# Ranking nanobody variants against a VRR-NUC domain-containing protein

Target, from a Planctomycetota VRR-NUC domain-containing protein: MPHPTTPAGLTPARRRLLALLQHTNFGRVEHLVVRGGEPVLDPMPRVVVEYKFASENGPRPETGNADAALKRQQLDLLALLDRVGDGVIPVLSCKHGLPFQAEVAG

Starting nanobody (VHH): EVQLVESGGGLVQAGGSLRLSCAASGFLVMFMSMGWYRQAPGKQRVVVASINYADDTNYPDSVKGRFTISRDNAKNTVYLQMNSLKPEDTAVYYCAKKLGIDEPPDHWGQGTQVTVSS

The predicted pose of the binder on its target:
């Protein structure tokens, strides 16, 4: 199924997950539960922010922007959620506020 | 540092309405669950409304249909609309931050007094 082109067309859980990665900027979400292809964010999973030395730190300015076009990395994350369906993503990392890598059960 | 600052309390006649506001800093309300609690003199603090990131809400029967929790993510603010107020609603009202809608609060505001007169 084609995905929406902006966060405004996503479920609240998916939209919040993308915004959480943008807010984290560099770091990871740990033990992300997925049910029915949706991230479970209540209660909030553990988030670890990577602090970078001699560099700028803090949230992306686009955090929570519902009108910005979805990037390829974000679309790939949504497809992974669909594929997992029901399960746990032990680690979901982000760089520059975008999904970077995910650990998935083999 | 997490801070929650309530406002909007005051004196109102029975049957009236008030809207409480809770300005949050040190975190984004869009990621968290939030609650309104109240404490009448000599009583324990009890929940009167909760909301999570997806706008799921919970209310006890004593206020259901009269109180509405909401949020404005752009203003990082949570509201409690209180309608059809009764003298029994007289209390100090507290805003609280929660990890989930059914989780206990981890931070509290200083509270705002609501007094409902006959």
């Amino acid at each position: 199924m084609p995905h929406p082109t902006t966060p405004a067309g996503l479920t609240p859980a998916r939209r919040r997950l993308l915004a959480l990665l943008q807010h984290t900027n560099f770091g990871r979400v740990e033990h992300l539960v997925v049910r029915g292809g949706e991230p479970v964010l209540d209660p909030m999973p553990r988030v670890v922010v990577e602090y970078k030395f001699a560099s700028e730190n803090g949230p992306r300015p686009e955090t929570g922007n519902a009108d910005a076009a979805l990037k390829r990395q974000q679309l790939d994350l949504l497809a992974l959620l669909d594929r997992v369906g029901d399960g746990v993503i032990p680690v979901l990392s982000c760089k520059h506020g975008l999904p970077f890598q995910a650990e998935v059960a083999g | 540092e997490v801070q929650l600052v309530e406002s909007g309390g005051g004196l109102v006649q029975a049957g009236g309405s008030l809207r409480l506001s809770c300005a949050a800093s040190g975190f984004l309300v869009m990621f968290m669950s939030m609650g309104w609690y109240r404490q009448a003199p000599g009583k324990q603090r009890v929940v009167v409304a909760s909301i999570n990131y997806a706008d799921d809400t919970n209310y006890p029967d004593s206020v259901k249909g009269r109180f509405t929790i909401s949020r404005d993510n752009a203003k990082n603010t949570v509201y409690l609309q209180m309608n059809s107020l009764k003298p029994e609603d007289t209390a100090v009202y507290y805003c609280a931050k929660k990890l989930g809608i059914d989780e206990p609060p981890d931070h509290w505001g200083q509270g705002t007094q609501v007094t409902v007169s006959s």

The site on the target combines helical residues (Pro12, Ala13, Arg16, Ala19, Leu20, His23) with loop residues (Leu41, Asp42, Pro43, Met44, Thr63, Gly64). The binder's CDR1 lies mainly against the helical part, CDR3 follows the loop around Asp42, and CDR2 reaches both. Numbering is sequential along each chain and follows no antibody scheme.

All structures and binding effects here are model predictions, not experimental findings. Each candidate is made from the current lead, the best design so far, and compared with it.

## Candidate 1: A54D

Carrying A54D, the binder is predicted to bind less well than the starting design. Ala54 in CDR2 has no steady contact with the target, and the variant cannot be placed with confidence, so contacts do not explain the loss. Ala54 stays.

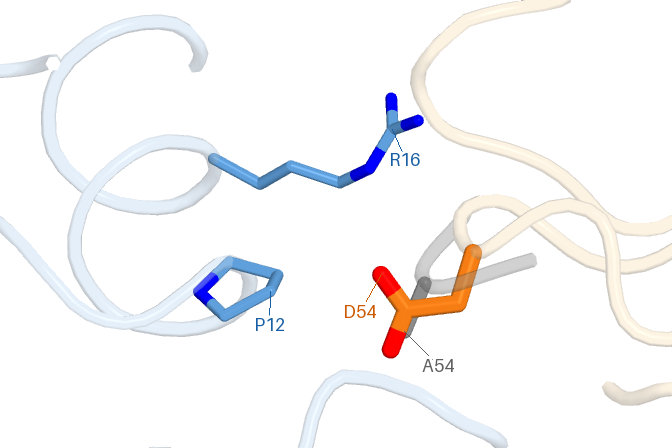
A54D is shown with the old side chain in gray, the new one in orange, and target Pro12 and Arg16 in blue. Here and below, any dashes link polar atoms that lie close in one sampled model; a bond that most other predictions lack is treated as absent in the text.

## Candidate 2: L28I

Judged against the starting design, L28I confers diminished predicted binding. Leu28 in CDR1 rests against target His23, whereas the isoleucine variant has no reliable pose. Isoleucine is the same size but branches nearer the backbone, a shape that may fit this loop poorly. The mutation is dropped.

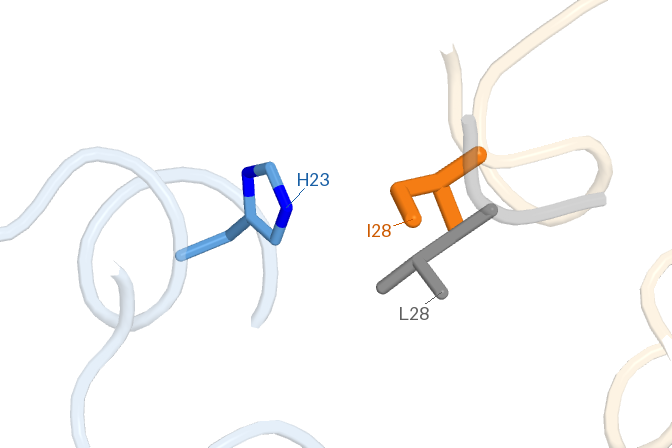
L28I is shown beside target His23.

## Candidate 3: L28S

The L28S variant is expected to gain affinity, and it becomes the current lead. Where leucine lies against target His23, serine only grazes it, so added contact is not the explanation. A small polar residue may let CDR1 settle more comfortably against the helix.

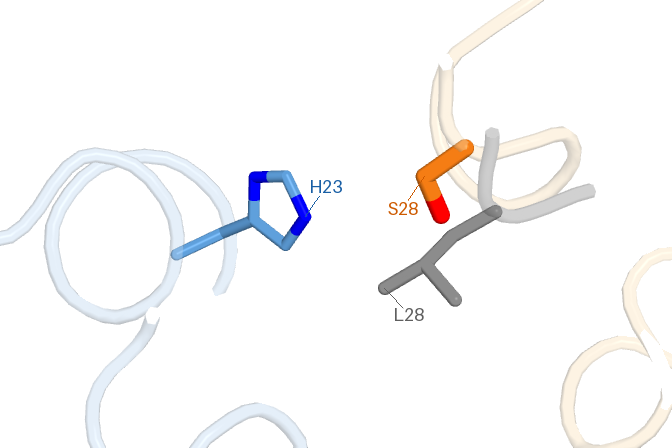
L28S is shown beside target His23.

## Candidate 4: F31V

With F31V, predicted binding falls far below that of the current lead. Phe31 in CDR1 spreads across target Arg16, Ala19, Leu20, His23 and Met44, and with valine the model finds no convincing arrangement of the complex. Valine is probably too short to cover this largely nonpolar patch. Phe31 stays.

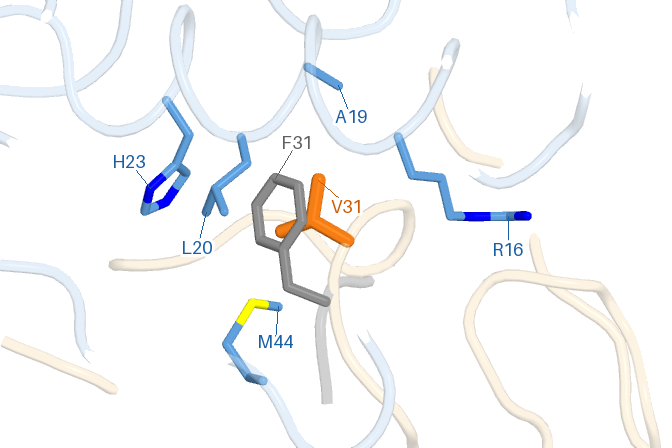
F31V is shown among target Arg16, Ala19, Leu20, His23 and Met44.

## Candidate 5: L99R

Judged against the current lead, L99R improves modelled binding. Leu99 in CDR3 contributes a hydrogen bond between its backbone and that of target Met44. Arg99 keeps this bond, adds another to the Met44 backbone and lies against target Pro43. Its long aliphatic stem and polar tip plausibly suit a loop that offers a proline ring beside exposed backbone. L99R is carried forward with L28S.

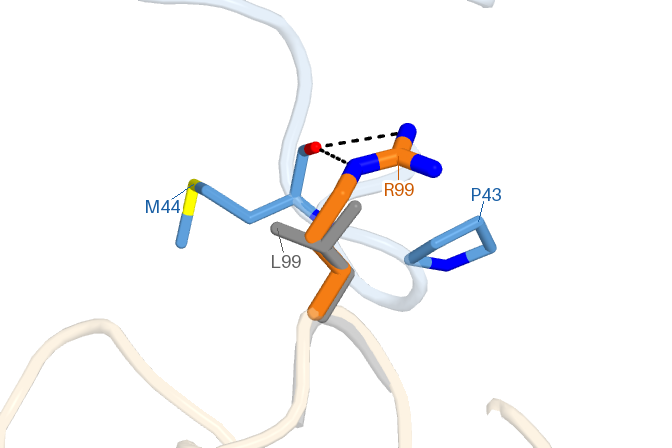
L99R is shown with target Pro43 and Met44.

## Candidate 6: N58K

The N58K variant is predicted to gain affinity. Neither asparagine nor lysine at this CDR2 position holds a steady contact with the target, although binder Ser28 now settles against target His23. The benefit may be indirect, and the contacts leave its cause open. N58K joins L28S/L99R in the current lead.

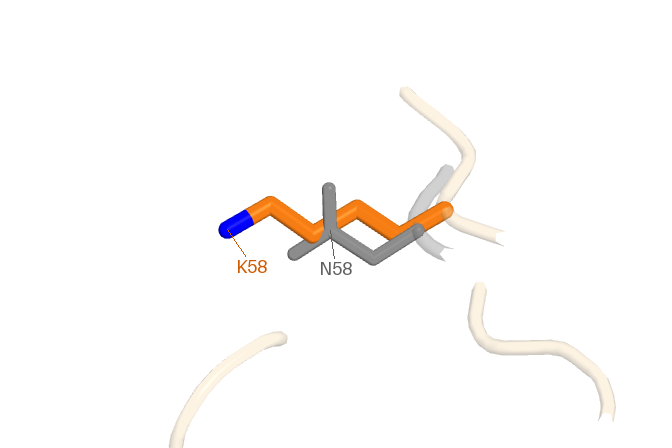
N58K is shown with no target residue near enough to draw.

## Candidate 7: F31Y

Carrying F31Y, the binder is greatly impaired in predicted binding. In the current lead, Phe31 contacts target Arg16, Ala19, Leu20 and His23. Tyrosine keeps these partners and adds a hydrogen bond to the Ala19 backbone, but binder Tyr53 loses target Ala13. Fitting a hydroxyl into this patch may cost more in lost hydration and shifted packing than the bond repays. The mutation is dropped.

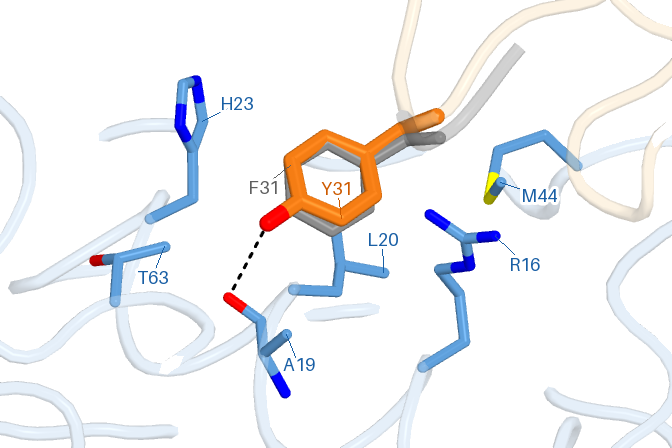
F31Y is shown with target Arg16, Ala19, Leu20, His23, Met44 and Thr63.

## Candidate 8: F31V on L28S/N58K/L99R

Compared with the current lead, F31V again confers much weaker computed binding. This time the variant can be placed: Val31 reaches target Ala19 and Leu20 but lacks the ring's contacts with Arg16 and His23. Binder Met30 picks up target Arg15 and Ala19, apparently without making up for the missing ring. Phe31 is retained.

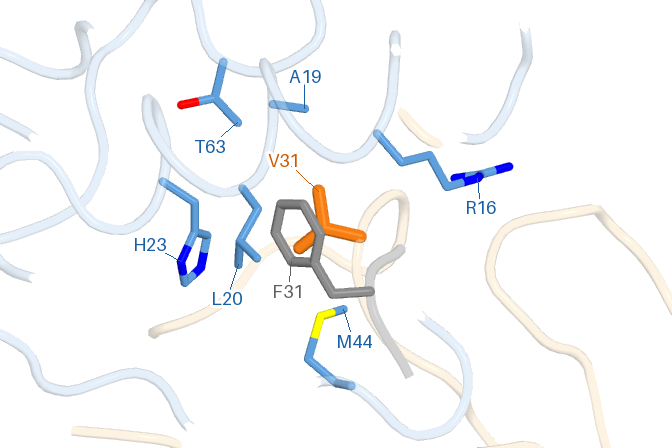
F31V is shown with target Arg16, Ala19, Leu20, His23, Met44 and Thr63.

## Candidate 9: S33G

The S33G variant is expected to keep roughly the affinity of the current lead. Ser33 in CDR1 only brushes target Asp42, and glycine makes no lasting contact. Binder Ile101 also stops packing against Asp42, with little apparent cost. The serine side chain seems to matter little, and the mutation is not adopted.

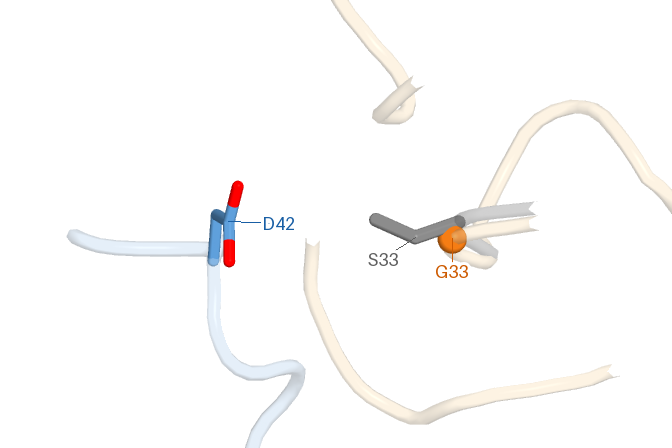
S33G is shown near target Asp42.

## Candidate 10: E103Q

Carrying E103Q, the binder is essentially unchanged in predicted binding. Glu103 in CDR3 skims target Pro43, while glutamine sits more fully against it. The closer contact and the removal of a negative charge bring no clear net benefit, so Glu103 stays.

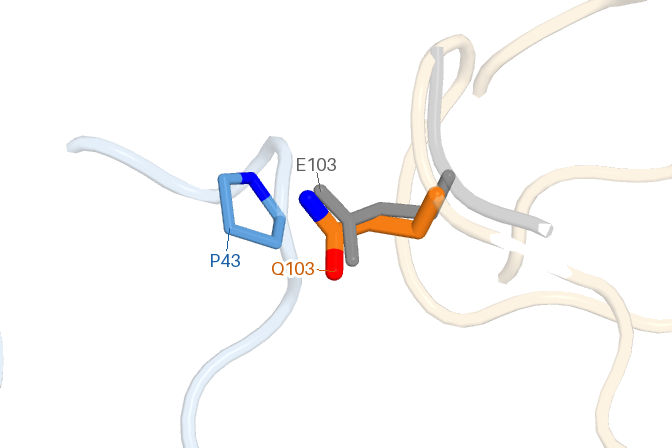
E103Q is shown beside target Pro43.

## Candidate 11: I101F

Judged against the current lead, I101F sharply diminishes modelled binding. Ile101 in CDR3 leans on target Asp42 and hydrogen-bonds to it through its own backbone, while Phe101 keeps only the bond. Elsewhere, binder Asn52 loses its hydrogen bond to Asp42, and binder Ser28 and Tyr53 part from target His23 and Ala13, respectively, though binder Phe31 gains target Met44. These scattered changes suggest that the larger ring shifts the whole binder. Ile101 stays.

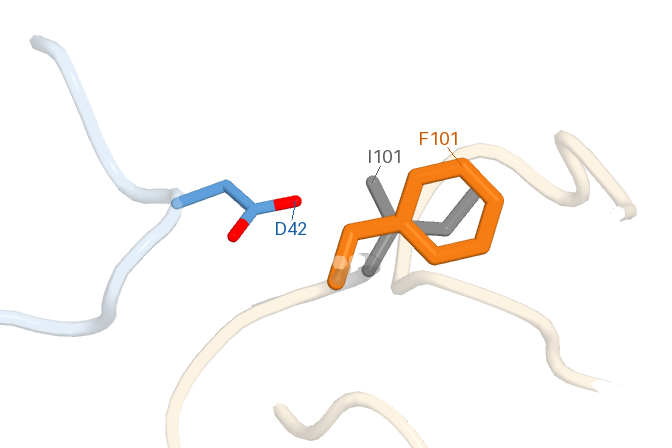
I101F is shown beside target Asp42.

## Candidate 12: Y53E

The Y53E variant is predicted to lose affinity. Tyr53 in CDR2 bridges target Ala13, Arg16, Leu41 and Asp42, and its backbone hydrogen-bonds to Arg16. Glutamate instead touches Leu41 and Met44 and brings a negative charge near Asp42, which probably repels it. Binder Met30 also loses its hydrogen bond to target Arg16, Phe31 its packing against that residue, and Met32 its contact with target Met44. The mutation is dropped.

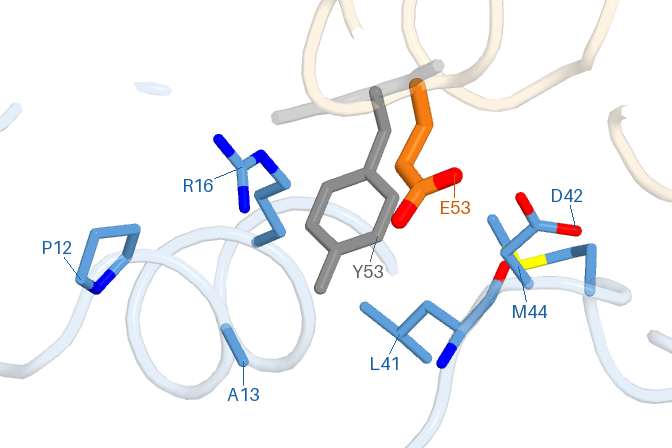
Y53E is shown with target Pro12, Ala13, Arg16, Leu41, Asp42 and Met44.

## Candidate 13: N52E

With N52E, the binder is computed to bind far more weakly than the current lead. Asn52 in CDR2 sits against target Asp42 and hydrogen-bonds to it, and the variant yields no dependable pose. A likely reason is that an amide able to donate a hydrogen bond gives way to a longer side chain with the same charge as Asp42. Asn52 stays.

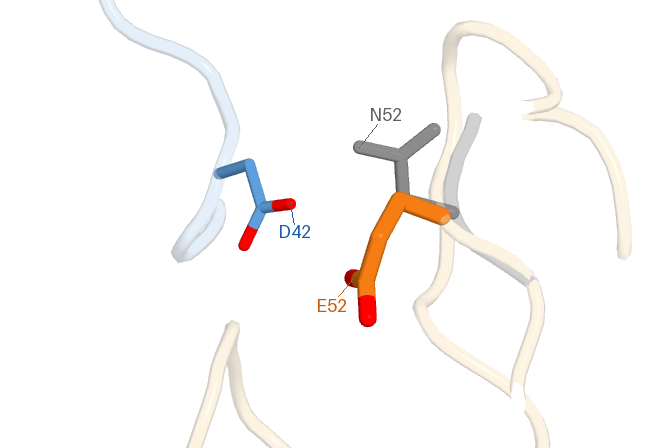
N52E is shown near target Asp42, with the variant overlaid on the earlier design's pose.

## Candidate 14: M30F

Relative to the current lead, M30F confers much poorer predicted binding. Both residues at this CDR1 position lie against target Arg16 and bond to it through their backbone. The losses appear elsewhere, as binder Ser28 leaves target His23 and binder Tyr53 leaves target Ala13. A rigid ring may disturb a fit that flexible methionine allows. Met30 is retained.

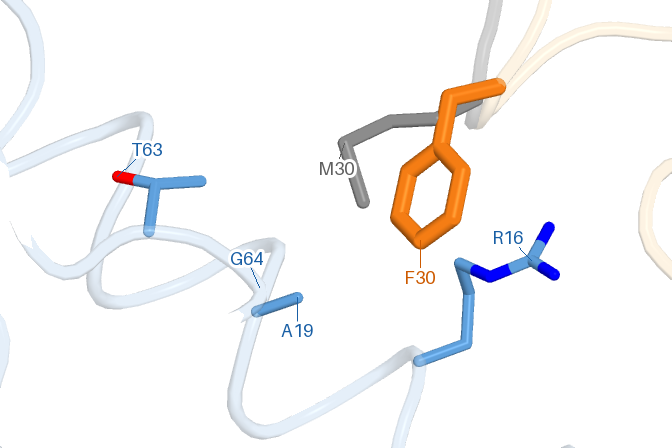
M30F is shown with target Arg16, Ala19, Thr63 and Gly64.

## Candidate 15: Y53F

The Y53F variant is expected to lose a great deal of affinity. Phenylalanine preserves the contacts with target Ala13, Arg16, Leu41 and Asp42, including the backbone hydrogen bond to Arg16. Only the contact between binder Met32 and target Met44 disappears, which hardly explains so large a drop. The hydroxyl seems to matter in a way the contacts do not show, and Tyr53 stays.

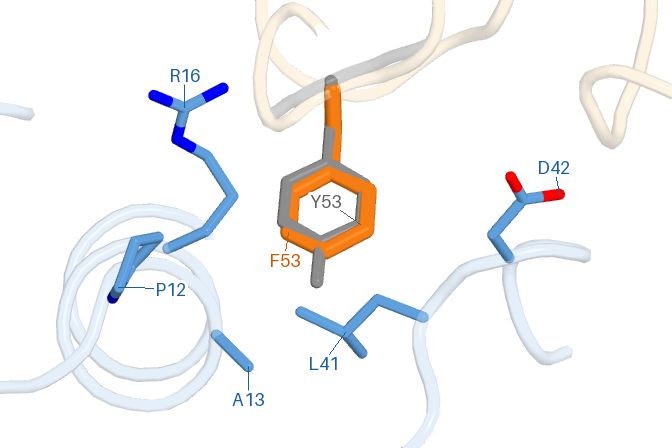
Y53F is shown with target Pro12, Ala13, Arg16, Leu41 and Asp42.

## Candidate 16: S28F

Carrying S28F, the binder is severely impaired in modelled binding. Phenylalanine meets target His23 as serine does, while binder Phe31 gains target Met44 and binder Arg99 loses target Pro43. Taken with leucine and isoleucine, this suggests that hydrophobic bulk at position 28 hinders the binder's seating. Ser28 stays.

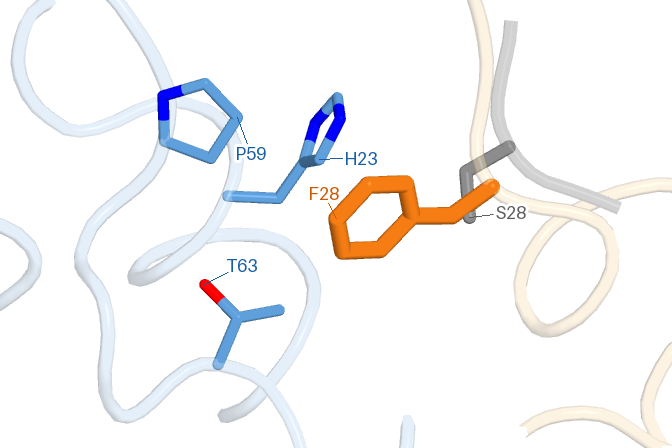
S28F is shown with target His23, Pro59 and Thr63.

## Candidate 17: G100L

Judged against the current lead, G100L greatly diminishes predicted binding. Gly100 in CDR3 lightly touches target Asp42 and Pro43, and the leucine variant cannot be positioned reliably. There may be no room for a large side chain, or the loop may need a backbone shape that glycine adopts most easily. The mutation is dropped.

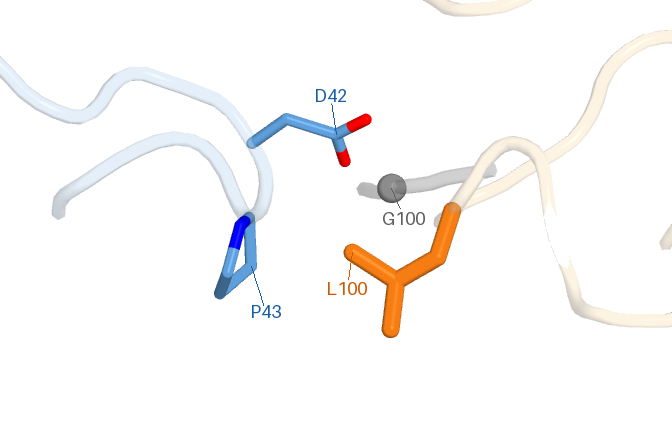
G100L is shown with target Asp42 and Pro43.

## The top-ranked design

The best design of the series carries L28S/N58K/L99R. It is predicted to bind far better than the starting nanobody, and its interface is modelled with confidence.

Final sequence: EVQLVESGGGLVQAGGSLRLSCAASGFSVMFMSMGWYRQAPGKQRVVVASINYADDTKYPDSVKGRFTISRDNAKNTVYLQMNSLKPEDTAVYYCAKKRGIDEPPDHWGQGTQVTVSS

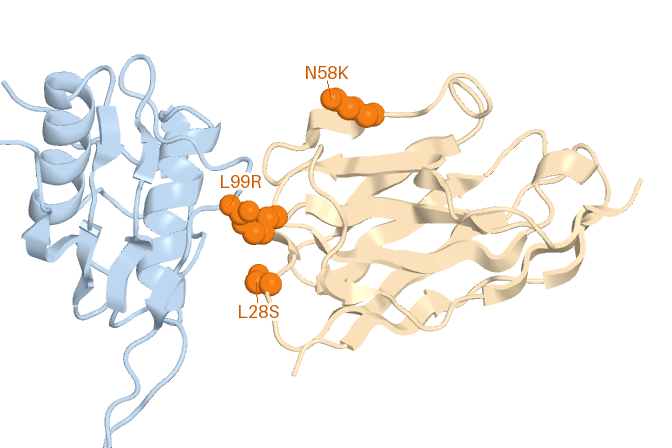
The whole final complex is shown with the target in pale blue, the binder in pale orange and the side chains that differ from the start as orange spheres.

## What this target wants from a binder

The predictions favor an interface built around binder Phe31 and Tyr53. Position 31 prefers a plain aromatic ring over the target helix from Arg16 to His23, and position 53 prefers tyrosine linking that helix to Leu41 and Asp42. The rings are not interchangeable, since adding a hydroxyl at 31 or removing it at 53 carries a large predicted cost. Nearby, the models favor small serine at 28 and flexible methionine at 30.

Along the target loop from Asp42 to Met44, they favor a neutral hydrogen-bonding asparagine at binder position 52, arginine at 99, glycine at 100 and isoleucine over phenylalanine at 101. Lysine at 58 is preferred despite making no steady contact, while positions 33 and 103 tolerate the changes tried.

The predictions argue against acidic residues at binder positions 52 to 54, against added bulk at 28, 30, 100 and 101, and against shrinking 31 to valine. They also caution against judging a mutation by its own contacts, because a variant can keep them all, or even add a hydrogen bond, and still be predicted to bind far more weakly.